# Mutating a minibinder against a VapC ribonuclease

The target is a VapC toxin family PIN domain ribonuclease from unclassified Bacteroidota.

Target sequence: MRYAFDTGYFFSLFGQPNDTVRSSWSDLREGSATGIVSGTVLFELKRHALVGRLSASDVDILIARAETAFRVVWMGSVSHAERVAGLAHGEGLSMADALVLAAALEANAARLYTGDRDLLALDGFESLEIADV

Starting binder sequence: MTRRERRYREMMFYLRKAVNFLKKYAKKNGLNADFVELFGGDLENVKAILVAYVKNAEDPKDEYLKKALKEYLKAKAFA

Computed backbone of the complex, before any changes:
């Protein structure tokens, strides 16, 4: 099963993980799920560490493992950029949320884990389950 | 028990020891030991914790980090 994650998921993982975060992470450890992140999530995590909202150690750990532990989806083509723009415009999403959604769809995620209300409102979009953390 | 299964059990035995030292380091330094436990389930993740903690440590010669490294290297020998 393929799980996509936004930046808010990692805030929970580093801090006070709830049962949803613990269970989804356990699925990755057991190999019953694989993880997907947009490249923008890595950017946001590093930026939050630089401004002191996240531990530099925690973010360094994740970044060191990111490209091996996850499928990282980059905005690496005109076609992907057009898809992100279409999602942002059509669904009223910020650029960051549109990048996260586009990454999940591009990677054929079955589920996106997020606490973001704008993304949660799109539960079932293109058959993507969007689960609250 | 097969040879592969025995080696995996040996690897995990030492890896658990490394994680326990990293959790002690985390508690001592105001870091999240629960995150260490959740993340530290394989050699590469434990290596990433070790590297990041040493990189960001005020005392990179901390005894818990030294002990964690020693146990990590034992675990790696069975990989």
């Amino acid at each position: 099963m393929r799980y996509a994650f936004d930046t808010g998921y990692f805030f929970s993982l580093f801090g006070q993980p709830n049962d949803t975060v613990r269970s989804s992470w356990s699925d990755l450890r057991e190999g019953s799920a694989t993880g997907i992140v947009s490249g923008t999530v890595l950017f946001e995590l590093k930026r939050h560490a630089l401004v002191g909202r996240l531990s530099a150690s925690d973010v360094d750990i994740l970044i060191a493992r990111a490209e091996t532990a996850f499928r990282v989806v980059w905005m690496g083509s005109v076609s992907h950029a057009e898809r992100v723009a279409g999602l942002a415009h059509g669904e009223g999403l910020s650029m960051a949320d549109a990048l996260v959604l586009a990454a999940a769809l591009e990677a054929n995620a079955a589920r996106l884990y997020t606490g973001d209300r704008d993304l949660l409102a799109l539960d079932g979009f293109e058959s993507l389950e969007i689960a609250d953390v | 028990m097969t040879r592969r299964e025995r080696r995996y059990r040996e690897m995990m035995f030492y890896l658990r020891k490394a994680v326990n030292f990293l959790k002690k380091y985390a508690k001592k330094n105001g870091l999240n030991a629960d995150f260490v436990e959740l993340f530290g389930g394989d050699l590469e993740n434990v290596k990433a914790i070790l590297v990041a903690y040493v990189k960001n440590a005020e005392d990179p010669k901390d005894e818990y980090l030294k002990k964690a490294l020693k146990e990590y290297l034992k675990a790696k020998a069975f990989a």

All structures and outcomes here are computed rather than measured, with each effect drawn from comparing how predicted interfaces score.

## The helical face over target S57 and I61

What happens when the starting binder receives A48F+Y53F? The pair is predicted to be strongly deleterious and is dropped. In binder helix 3, A48 originally rests against target R65, and Y53 against target S57 and I61. The variant cannot be placed reliably on the target. Crowding at position 48 or loss of the tyrosine hydroxyl could be responsible.

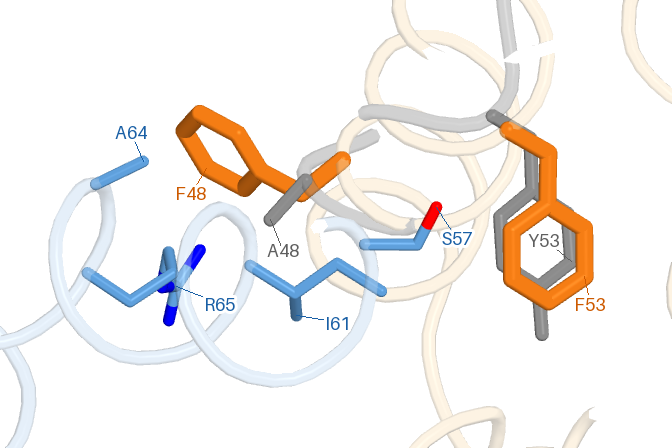
A48F+Y53F near target S57, I61, A64 and R65, with old side chains gray, new ones orange and target residues blue. These views use one predicted model apiece and draw its polar contacts as dashes; the text goes by what most predictions agree on, which may be fewer bonds.

How does F35Y+Y53I compare with the start? It is far inferior by the score. Binder F35, in helix 2, sits among target L13, F14, D58 and I61. Tyrosine brings a hydroxyl to this largely nonpolar patch, while Y53I removes a ring from helix 3. No dependable binding mode emerges to show which matters more.

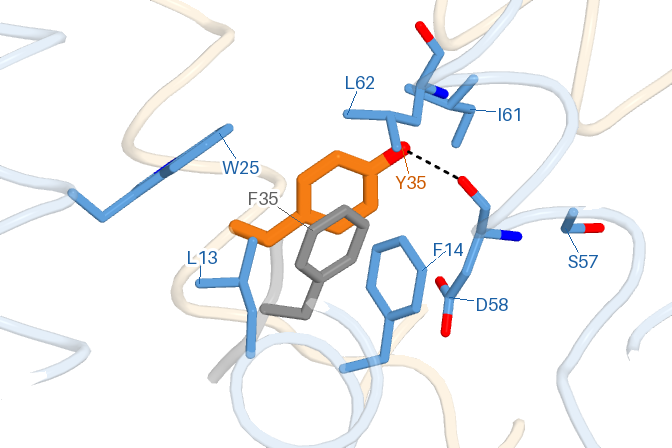
F35Y among target residues including L13, F14, D58 and I61.

What does Y53A do alone? It is predicted to destabilize the complex greatly. Alanine lacks the ring that covers target S57 and I61, and the binder's placement becomes uncertain. This single mutation suggests that the bulk of Y53 supports the interface, the binder's fold or both.

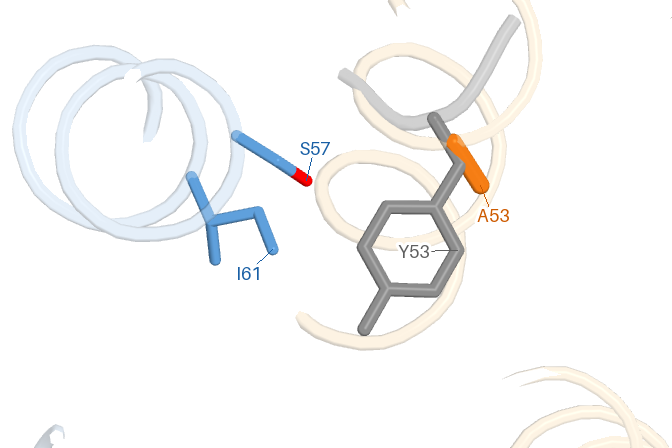
Y53A beside target S57 and I61.

Does L38Q+I49M help or hurt? It is predicted to weaken binding sharply. Binder L38, in helix 2, touches target P17 and R22 and has a backbone hydrogen bond with target W25, while binder I49 meets target I61. The variant has no trustworthy pose. A polar glutamine or a more flexible methionine may spoil this packing.

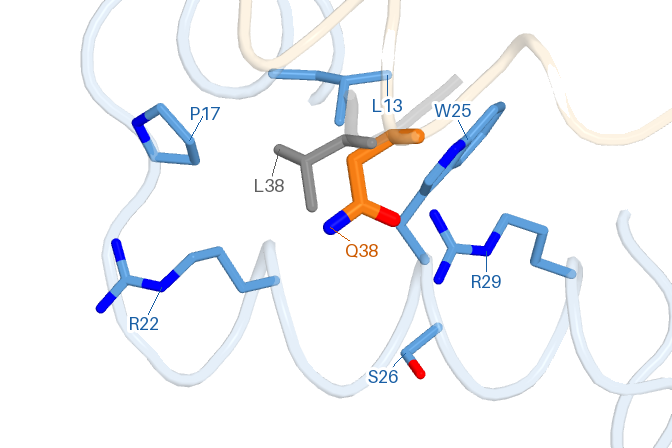
L38Q with surrounding target residues, including P17, R22, W25 and R29.

What about two tryptophans in helix 3, I49W+Y53W? This variant is far inferior by the score, so the start remains the best design so far. Both original side chains lean on target I61. Two large indole rings a helical turn apart may not fit there, although the new arrangement is too uncertain to tell.

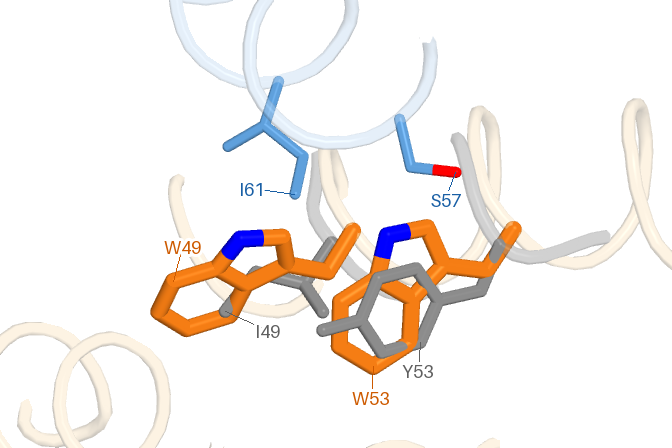
I49W+Y53W laid onto the earlier design's pose, beside target S57 and I61.

## Helix 2 and target W25

How does N20D+F39M fare? It is predicted to be beneficial, and both mutations are carried forward. Binder position 20, in helix 1, has no steady target contact before or after. In helix 2, F39 touches target W25, I61 and R65, whereas M39 touches only W25. Binder L38 trades its packing on target P17 for W25, and binder G40 gains a backbone hydrogen bond to target R29. Flexible methionine may let the helix settle better, but its effect is not isolated.

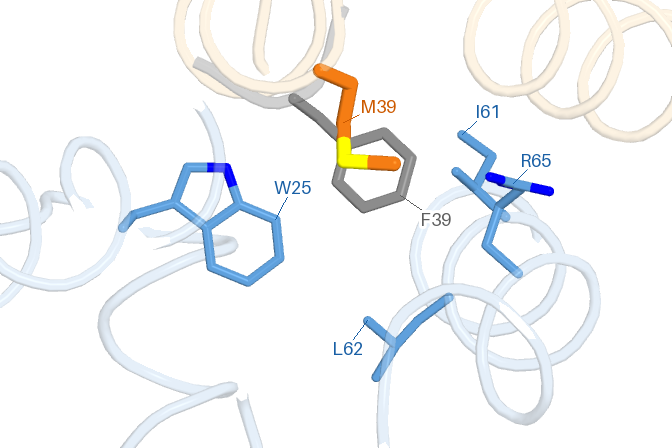
F39M near target W25, I61, L62 and R65.

What follows from adding L38V+A52Q? The pair is predicted to weaken binding and is not kept. Binder V38 lies against target L13 and W25, and its backbone hydrogen bond moves from target W25 to R29. In helix 3, Q52 keeps alanine's contact with target I61 but loses S57. Binder D34 also loses its salt bridge to target R22, and binder F35 its contact with target L13. These losses may outweigh the gains.

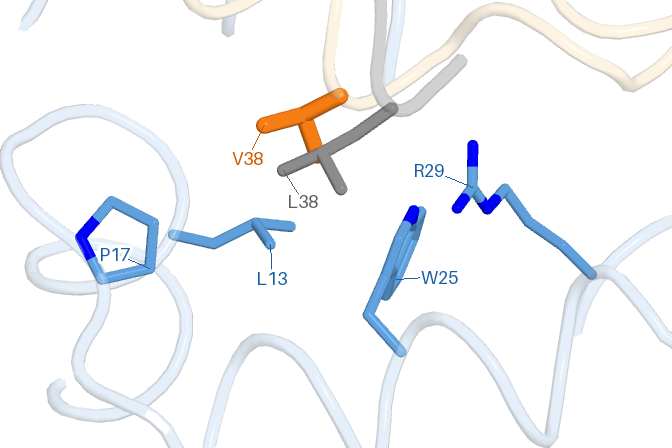
L38V beside target L13, P17, W25 and R29.

Where does L38I alone rank? It is inferior by the score, so leucine stays. Isoleucine still contacts target W25, but the backbone hydrogen bond again shifts to target R29. Valine and isoleucine both branch next to the backbone, which may suit this helical position less well than leucine's shape.

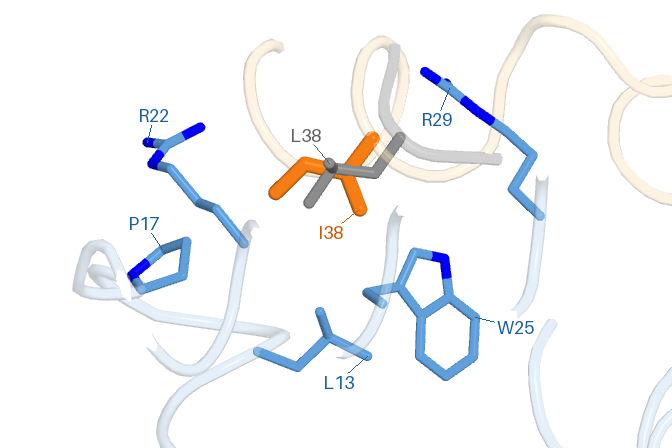
L38I beside target L13, P17, R22, W25 and R29.

## Helix 3 and target R65

What is the effect of T2S+N45D? It is predicted to stabilize the complex and gives the new best design so far. Binder loop position 2 makes no lasting target contact with either residue. In helix 3, N45's hydrogen bond to target R65 becomes a salt bridge from D45, and binder M39 gains contact with target I61. Pairing a carboxylate with arginine is the likelier explanation, though the mutations are only tested together.

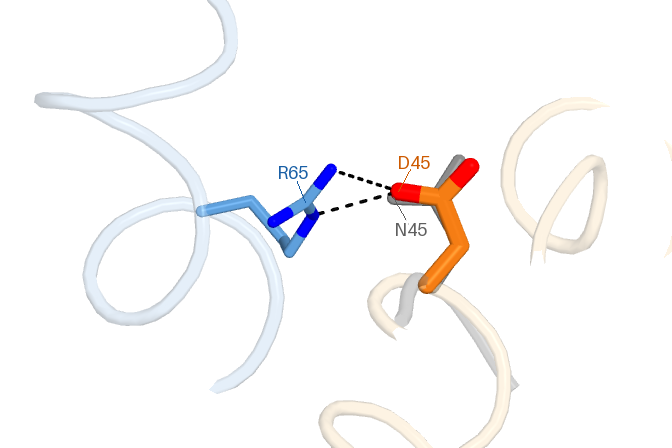
N45D next to target R65.

Which way does E44L+L69E move the design? It is predicted to strengthen binding, and both mutations stay. Binder L44 lies against target R65, as E44 did, and binder N56 gains contact with target S57. Binder position 69, in helix 4, has no steady target contact either way. Leucine may suit the hydrocarbon stretch of arginine, but the contacts do not clearly explain the gain.

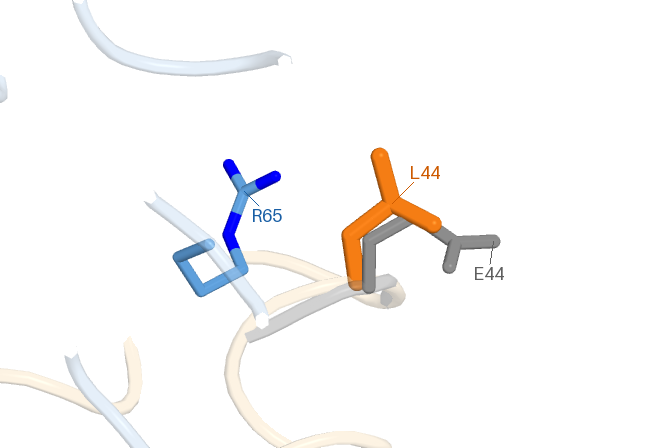
E44L next to target R65.

## The patch around target F14, I61 and R65

How does the complex respond to F35M+A52S? The pair is predicted to destabilize it greatly and is discarded. Where binder F35 reaches target L13, F14, D58 and I61, methionine retains only F14. Binder S52 still touches target I61 and hydrogen-bonds to the backbone of target S57, but lacks alanine's contact with target D60. The new bond probably cannot repay the lost packing.

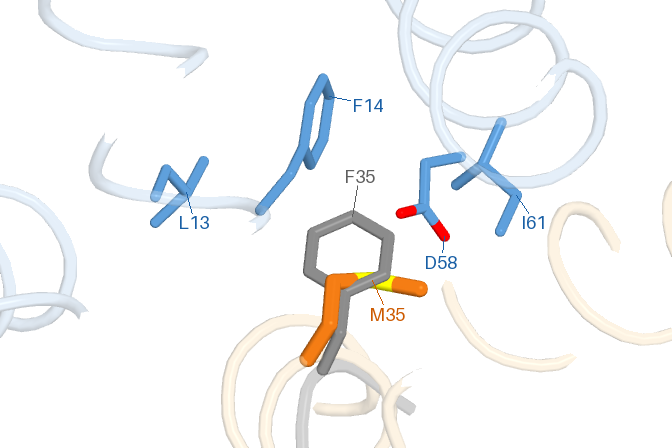
F35M among target L13, F14, D58 and I61.

What does M39F+D45Y do? It is predicted to be highly deleterious. Binder M39 contacts target W25 and I61, and binder D45 pairs with target R65, but the variant finds no reliable placement. Since the starting design docks with F39, replacing the acid with a bulky, neutral tyrosine is the stronger suspect, although both may contribute.

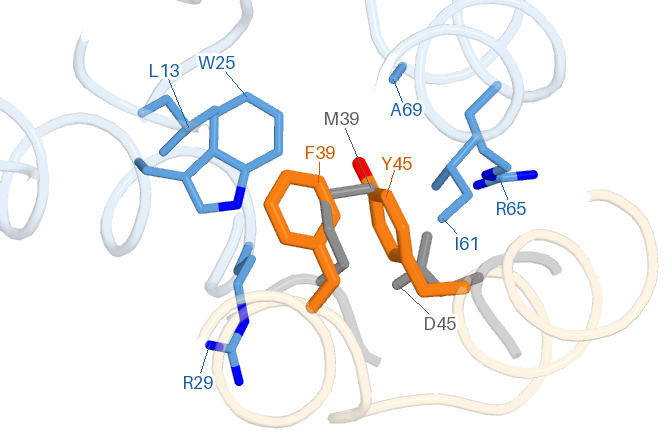
M39F+D45Y with target residues including W25, I61 and R65.

How does D42N+I49F compare with the best design so far? It is far inferior by the score and is set aside. Binder loop residue D42 forms a salt bridge with target R65, which neutral N42 only grazes. Binder F49 contacts target I61, as isoleucine did. The lost charge or the larger ring may be costly, even though binder D34 regains its salt bridge to target R22.

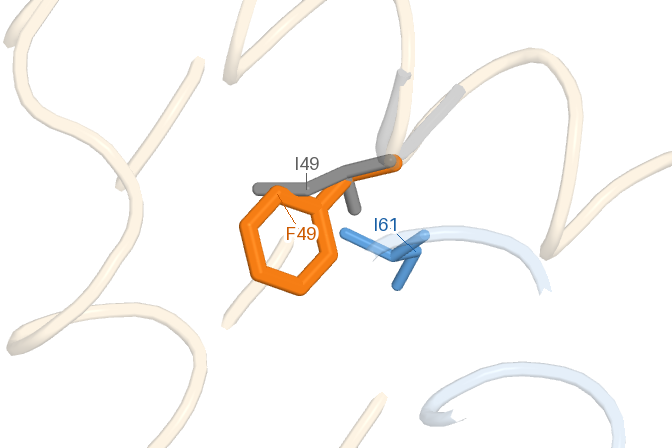
I49F beside target I61.

## Target residues A56 to D60 and their neighbors

What comes of N56H, in binder helix 3? It is superior by the score and is carried forward. Like asparagine, histidine rests on target A56 and S57 and hydrogen-bonds to target D60, while binder A52 loses its contact with that aspartate. The contacts leave the gain unexplained, though the ring may fit more closely while preserving the hydrogen bond.

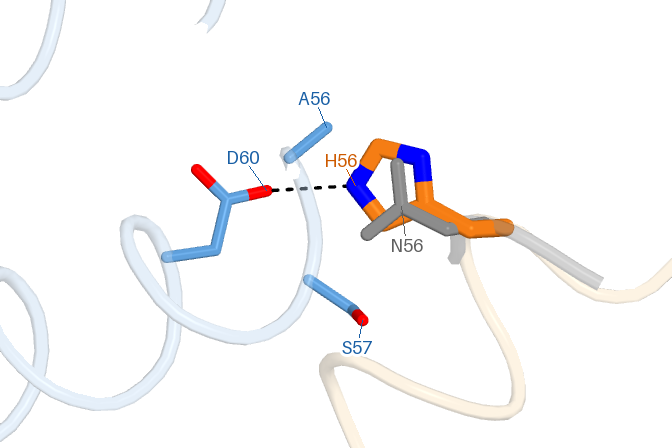
N56H beside target A56, S57 and D60.

What happens with L31Y+H56M? It is predicted to weaken binding greatly and is not retained. Binder loop residue L31 only brushes target S55 and S57, and tyrosine adds bulk there. Methionine cannot replace the hydrogen bond from binder H56 to target D60. Either change could explain why the variant lacks a convincing bound position.

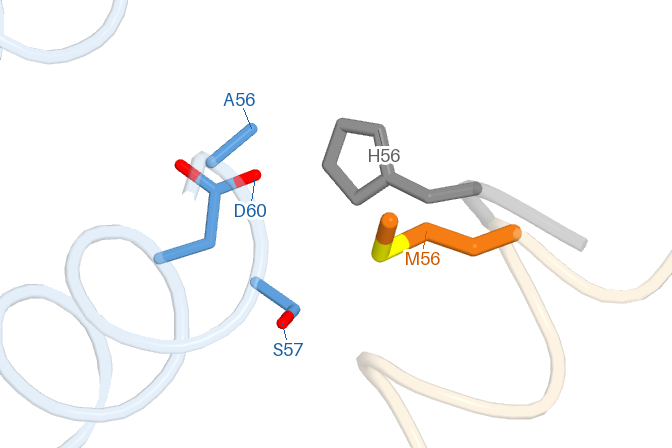
H56M beside target A56, S57 and D60.

How does F35Y+D45I fare? It is predicted to be strongly deleterious, and its docking is uncertain. Tyrosine adds a hydroxyl where binder F35 meets target L13, F14, D58 and I61, while isoleucine removes a charge paired with target R65. Both variants containing F35Y do badly, but neither tests it alone.

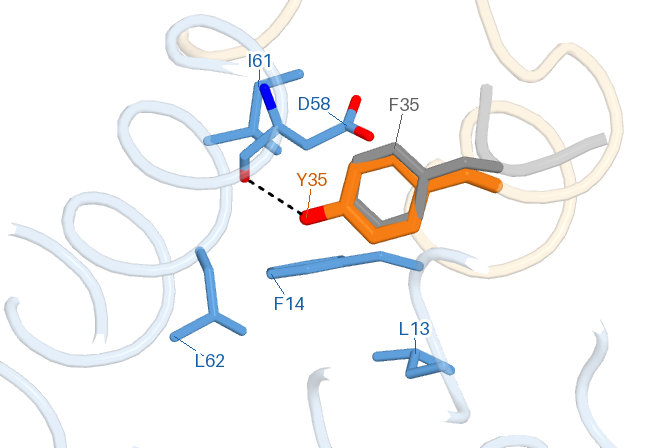
F35Y among target L13, F14, D58, I61 and L62.

## The whole interface

The best design overall carries T2S+N20D+F39M+E44L+N45D+N56H+L69E. It is far superior to the start by the score, and its interface is predicted with confidence.

Final binder sequence: MSRRERRYREMMFYLRKAVDFLKKYAKKNGLNADFVELMGGDLLDVKAILVAYVKHAEDPKDEYLKKAEKEYLKAKAFA

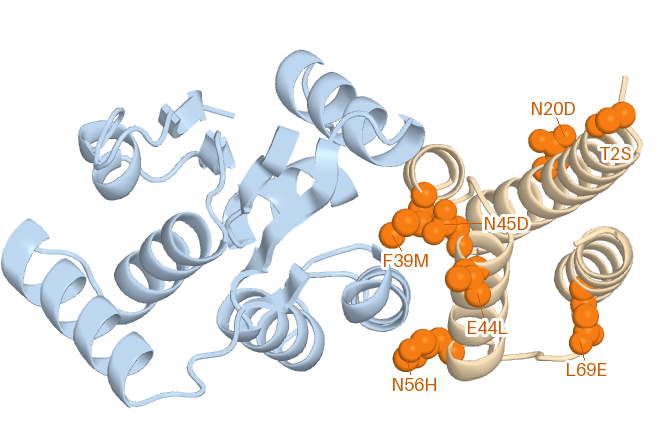
The final complex, with the target pale blue, the binder pale orange and side chains that differ from the start as orange spheres.

The predictions favor a largely nonpolar center. In binder helix 2, that means phenylalanine at 35 against target L13, F14 and I61, with leucine at 38 and methionine at 39 near target W25. In helix 3, binder I49, the small A52 and the aromatic Y53 cover target I61 and S57.

Around this center, they favor complementary charges and hydrogen bonds. Target R65 is met by the binder's acidic D42 and D45 and nonpolar L44 and A48. Target D60 takes a salt bridge from binder K55 and a hydrogen bond from binder H56.

The clearest changes to avoid in the binder, each tested alone, are trimming Y53 to alanine and replacing L38 with isoleucine. Paired mutations also argue, less directly, against replacing F35, adding rings at 48 or 49, putting polar residues at 52, removing the acids at 42 or 45, and giving up the hydrogen bond donor at 56.